Side-chain edits in a minibinder against SpaI

The target is SpaI from Bacillus subtilis.

Target sequence: GSTMHFTDDNENDTSETMESLIDKGKLDQVVYDDQLYHLKEKVDEDKKGKVIGAIGQTFFVDGDGKRWSEEELKEPYISNNPDEIREKKPLRYGKVYSTNEDSDAKDEIIVEFNREYYRAVLIKNEKE

Starting minibinder: MKEFDTEIAQIYERIIQLFRRLNERAFDADADDAEDDALFDELERLMKEYNALLRLKRILKRQ

Backbone model:
């Protein structure tokens, strides 16, 4: 068929979740409104505009970047390295804001991560 | 060290309560940001305490 190389769906939706990104070690990416964003630099609080939504998710992650469930946290034994104990830390993705420069643009947003604010840029679906 | 086991279990239960509360909070414009920050601060504090108790328990068992 002549249409094998295009999709009928022009949306930039992703099948990733926050869990899947963390499990893949992509801690500099977030899912918001079914789209992927790349977290860039930290920004001062005065760069955020209005609240437009939230990710609102918290996770437990160790020093290797592995995510731990509630049940796994009960058994936090690090058996393979007796000289090193990995601390588990909570990670929280919070509110999402527009930028104070353009409250209508959706390709650049501000994401709260661990009480810091990051500029986040939309990742477009790319074909080879 | 039965006291450690009881304390570890109590801290774990508190951690899970805070974790679930934070994950169940949906953002809206009227949500109290200070409360969200306080819940996360407490979760961080409890996680540090939990890690420290587990580390101590592991060290004592290795003797």

All structures and outcomes here are computed predictions, with no experimental measurement behind them.

The first step is D37->N in the binder's second helix, and the modelled interface improves. The aspartate sits close to the negative charge of target E112. Asparagine, similar in size but neutral, keeps the contact with target R115, so relief of charge repulsion is the likely explanation. This design becomes the reference, on which edits are made and judged until another ranks better.

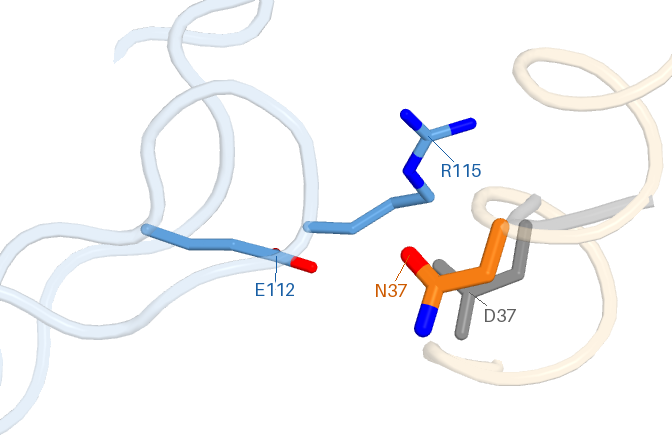
D37->N beside target E112 and R115, with the old side chain gray, the new one orange and target residues blue. Each close-up shows one of several predicted models, with close polar atoms joined by dashes; a bond that most other predictions lack is treated as absent in the text.

Next, L54->A in the second helix leaves the ranking about the same. Leucine rests against target P76 and I85, whereas alanine reaches only P76. The extra nonpolar bulk appears to contribute little, and the reference is unchanged.

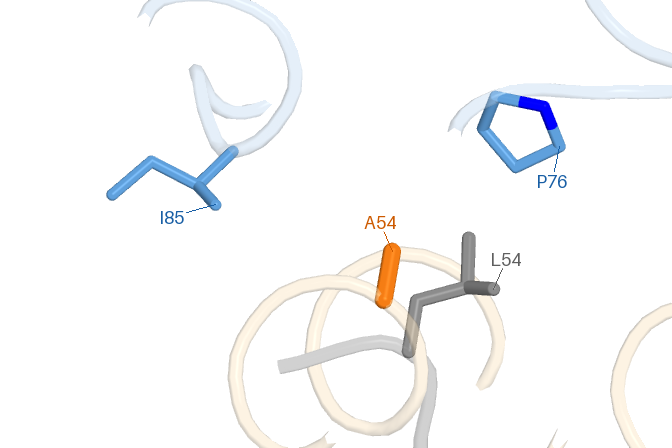
L54->A with target P76 and I85.

At the same position, L54->F is neither favored nor disfavored by the calculation. The ring keeps target P76 and exchanges I85 for Y77. With neither a smaller nor a larger side chain making a clear difference, leucine stays.

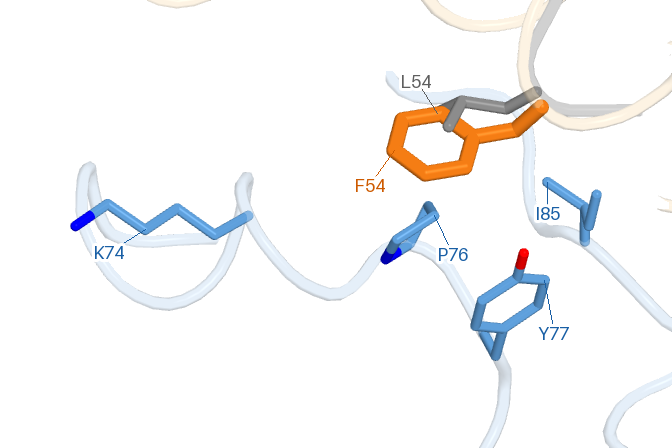
L54->F among target K74, P76, Y77 and I85.

The edit D41->L, in the second helix, is predicted to weaken binding. Aspartate forms a salt bridge with target R115. Leucine still touches that arginine but cannot pair with its charge, which probably explains the loss. The reference keeps D41.

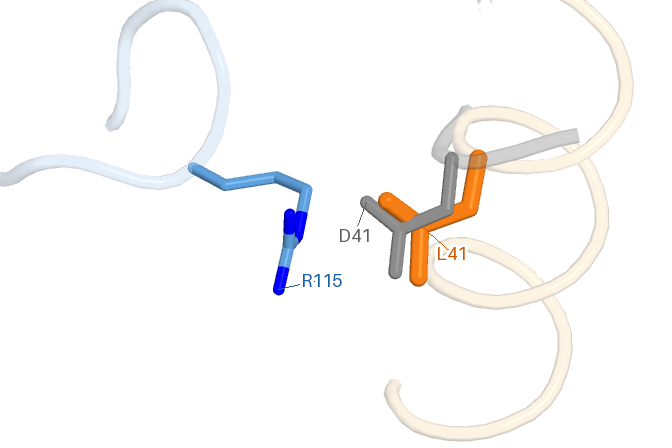
D41->L next to target R115.

In the first helix, R20->H ranks better. Arginine lies against target E70 and forms a salt bridge with it, while histidine makes a hydrogen bond to the same residue. One turn away, binder N23 gains contacts with target G56 and Q57 and a hydrogen bond to T58, although binder L22, A26 and A31 lose interactions. The benefit may come from this resettling of the helix as much as from the histidine itself. H20 joins N37 in the reference.

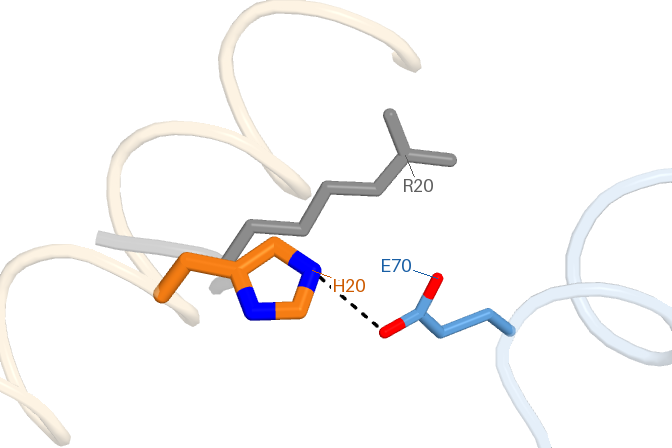
R20->H beside target E70.

With F27->M, at the end of the first helix, the modelled interface deteriorates. Phenylalanine covers target A54 and G56, but methionine finds no lasting partner, and binder N23 loses its recently gained contacts. A flat, rigid ring plausibly suits this surface of small residues better than a flexible chain does. The edit is dropped.

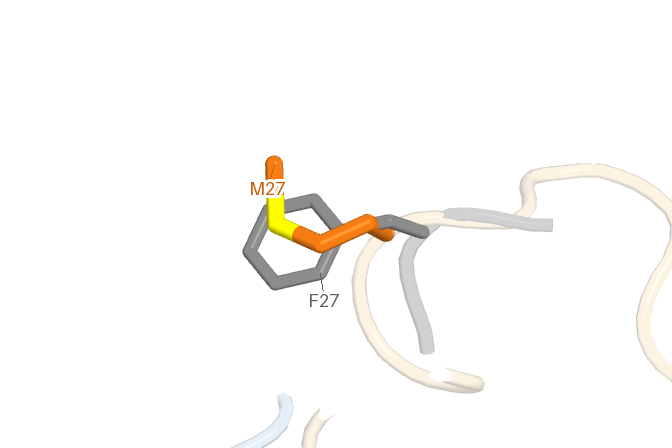
F27->M, with the old binder overlaid on the new pose and no target residue near enough to draw.

The step R55->Y, in the second helix, is level with the reference by the score. Arginine forms a salt bridge with target E87 and a hydrogen bond to the backbone of I85. Tyrosine instead leans on target P82 and I85, and binder N51 gains a hydrogen bond to the backbone of target K88. These gains and losses seem to cancel, and R55 stays.

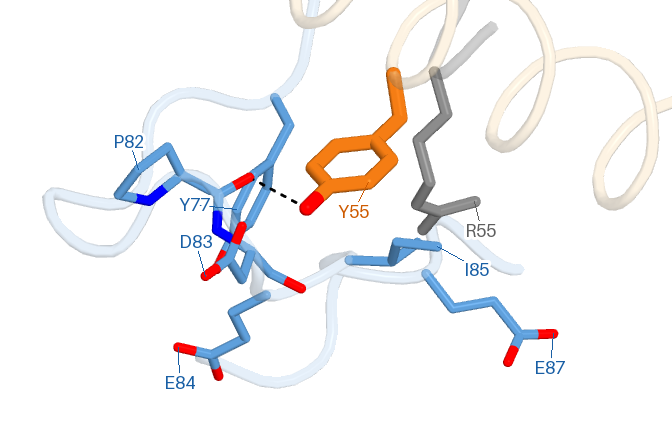
R55->Y with nearby target residues including P82, I85 and E87.

Back in the first helix, Y12->K ranks far worse. Tyrosine lies across target L73 and K74 and hydrogen-bonds to the backbone of E70. Lysine only grazes target L73 and E75, and further along the helix binder N23 and R25 lose contacts. Removing the broad aromatic surface is a likely cause, though the added charge may also matter. Tyrosine is retained.

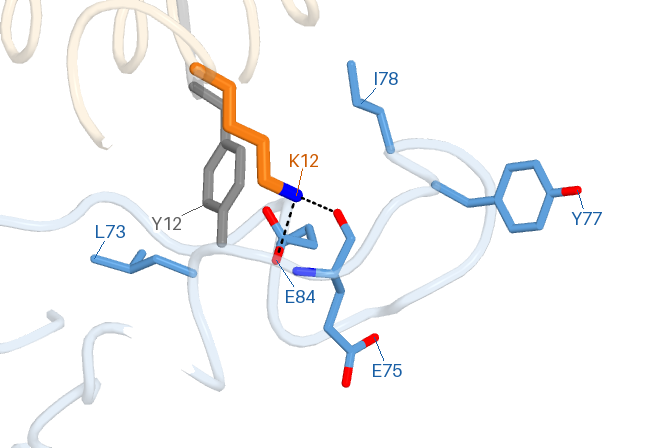
Y12->K, with the old binder overlaid on the new pose, near target L73, E75, Y77, I78 and E84.

The first-helix edit L22->F is disfavored by the calculation. Both side chains touch target R92, so the local contact does not explain the result. Elsewhere, binder A29 loses touch with target V51 and binder D36 loses its salt bridge to target K95, suggesting that the larger ring disturbs the fit. L22 remains.

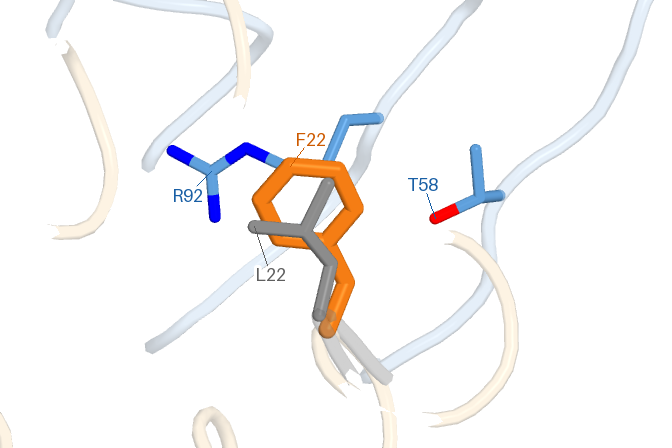
L22->F with target T58 and R92.

A turn further on, A26->Y is inferior by the score. Alanine sits against target G94, whereas tyrosine holds no consistent contact, and neighboring binder residues N23, R25 and F27 each lose an interaction. The helix probably approaches the target too closely here for a large ring. The reference keeps alanine.

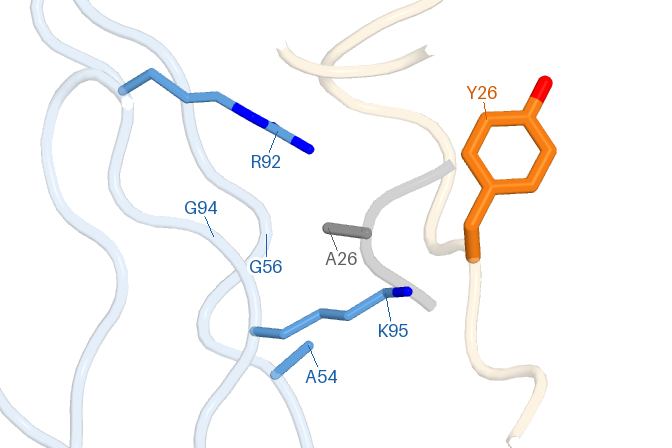
A26->Y among target A54, G56, R92, G94 and K95.

Returning to the second helix, L54->V leaves predicted binding essentially unchanged. In the current reference leucine touches target P76, and valine touches both P76 and Y77. As with alanine and phenylalanine, the position seems indifferent to the size of a nonpolar side chain. The edit is not adopted.

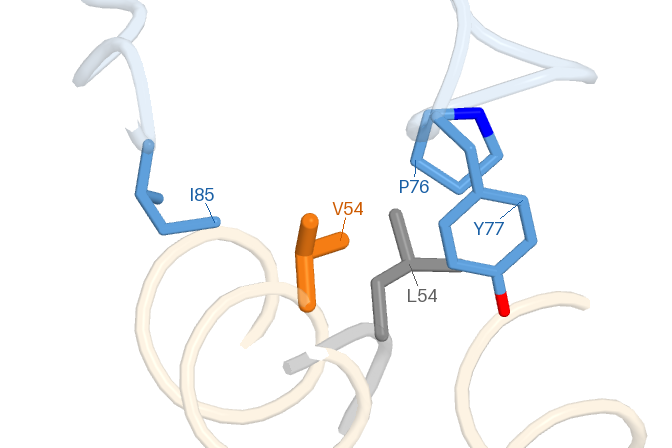
L54->V near target P76, Y77 and I85.

In the loop between the binder's helices, A31->M is predicted to weaken binding. Alanine only brushes target K95, while the methionine residue hydrogen-bonds to it through its own backbone. Other polar contacts appear too, but binder N23, R25 and A26 lose interactions with target G56, K95 and G94, respectively. Those losses may outweigh the gains, since added hydrogen bonds need not mean a better fit. A31 is kept.

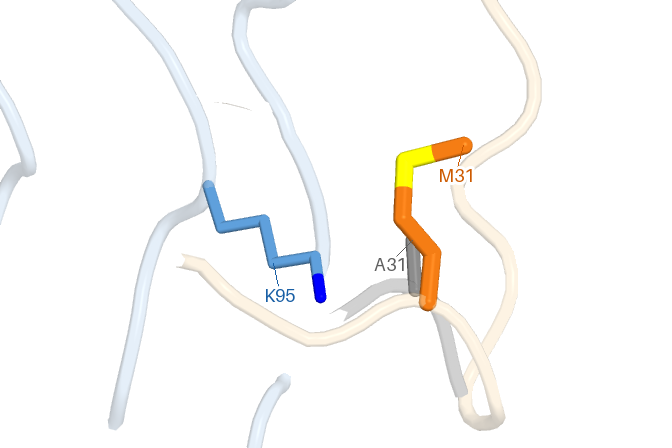
A31->M beside target K95.

With N51->D in the second helix, the modelled interface improves. Asparagine simply rests against target E87. Aspartate, almost the same shape, forms a salt bridge with target K88 and a hydrogen bond to its backbone. Binder L43 also gains contact with target F60, and binder R55 with target I85. Asparagine makes that backbone bond in several earlier variants that rank no better, so the charge pairing is the likelier source of the gain. The reference now carries H20, N37 and D51.

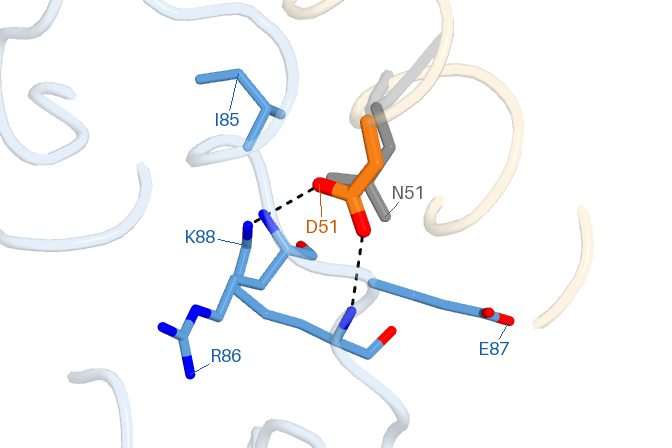
N51->D alongside target I85, R86, E87 and K88.

The loop edit A29->D ranks about the same as this new reference. Either residue touches target V51. The salt bridge from binder D36 to target K95 and the contact of binder L43 with target F60 disappear without evident cost. Alanine stays.

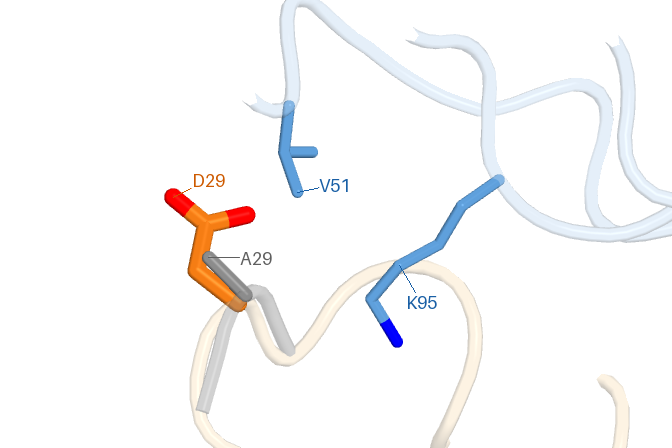
A29->D with target V51 and K95.

The step Y12->F makes no clear difference to the score. Without the hydroxyl, the hydrogen bond to the backbone of target E70 is gone, and binder F19 and H20 also lose their contacts with that glutamate. The ring, however, still lies on target L73 and K74. Set beside the lysine result, this suggests that the ring matters more than the hydroxyl. The reference keeps Y12.

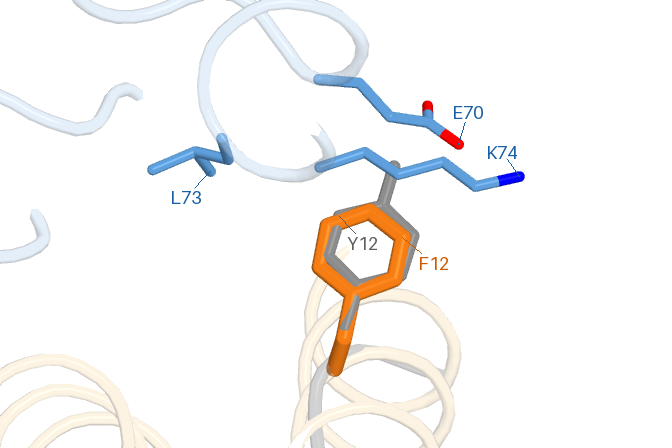
Y12->F beside target E70, L73 and K74.

For K48->R, in the second helix, the calculation shows no preference. Lysine and arginine each make only glancing contact with target E87, so exchanging one positive side chain for another probably alters little. K48 remains.

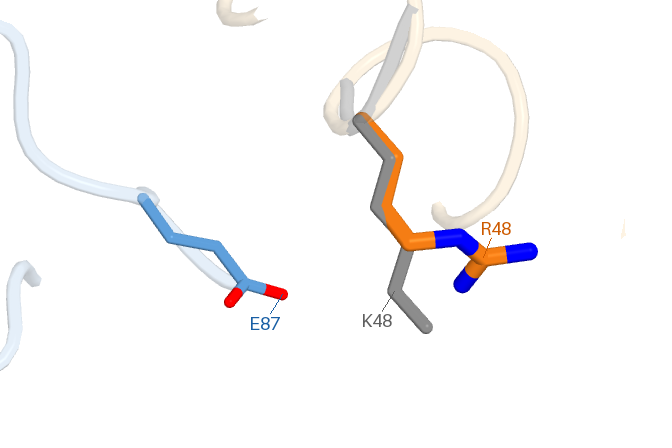
K48->R near target E87.

After I16->E in the first helix, the modelled interface is about as good as before. Isoleucine touches target E70, while glutamate places a negative charge near it, and binder I15 loses contact with target F60. These changes look unfavorable, and the contacts do not explain why they are tolerated. The edit is not carried forward.

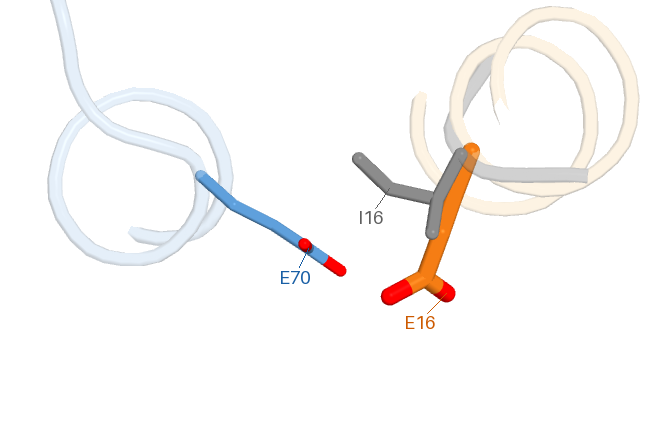
I16->E next to target E70.

Near the end of the second helix, R62->Y has no appreciable effect on predicted binding. Arginine lies against target P82, and tyrosine only skims target N80. This end of the binder appears to contribute little, and the reference stands.

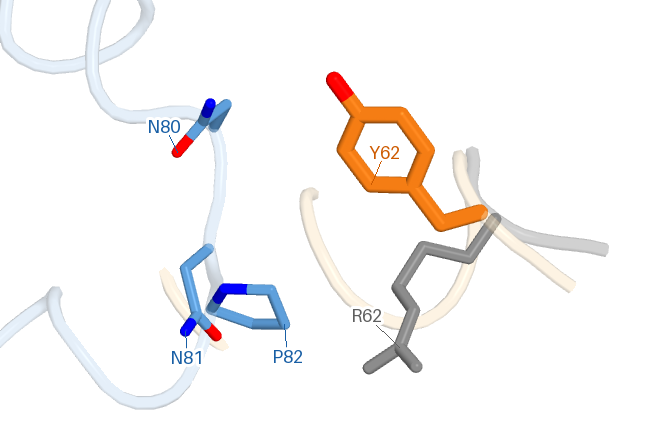
R62->Y with target N80, N81 and P82.

The edit K48->H ranks level with the reference. Histidine, like lysine and arginine, scarcely reaches target E87, as would fit a position at the margin of the interface. Lysine is kept.

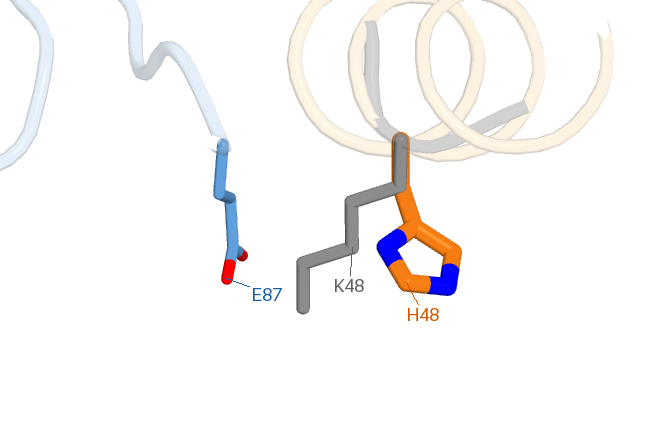
K48->H near target E87.

The best design overall combines R20->H, D37->N and N51->D. It ranks far better than the starting minibinder, and its interface is predicted with confidence.

Final sequence: MKEFDTEIAQIYERIIQLFHRLNERAFDADADDAEDNALFDELERLMKEYDALLRLKRILKRQ

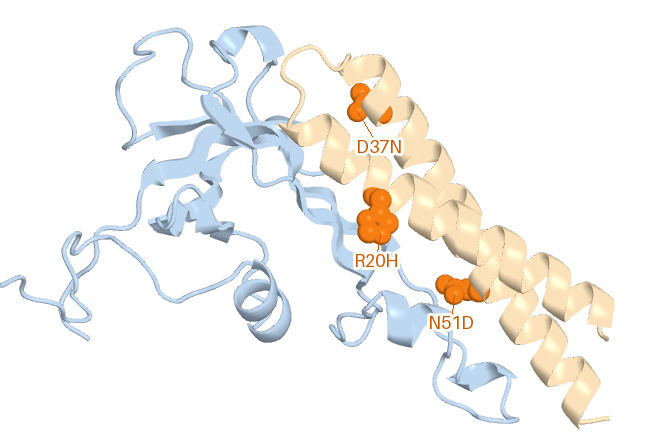
The whole final complex, with the target pale blue, the binder pale orange and the side chains that differ from the start as orange spheres.

On the binder's first helix, the predictions favor an aromatic ring at position 12, either tyrosine or phenylalanine, over target L73 and K74, and phenylalanine at 27 over target A54 and G56. Between them they prefer histidine to arginine at 20, facing target E70, along with leucine at 22 and a small residue at 26. Binder F19 and N23 also meet the target around T58, although neither is tested by an edit.

On the second helix, the predictions favor charges matched to their neighbors: neutral asparagine at 37 near target E112, aspartate at 41 for target R115, and aspartate at 51 for target K88. Binder F40, L43 and M47, likewise untested, supply nonpolar contact around target F60 and P90.

Binder positions 16, 29, 48, 54, 55 and 62 tolerate the substitutions tried but gain nothing from them. The changes to avoid, by these calculations, are lysine at 12 above all, then methionine at 27 or 31, bulky rings at 22 or 26, and leucine in place of the aspartate at 41.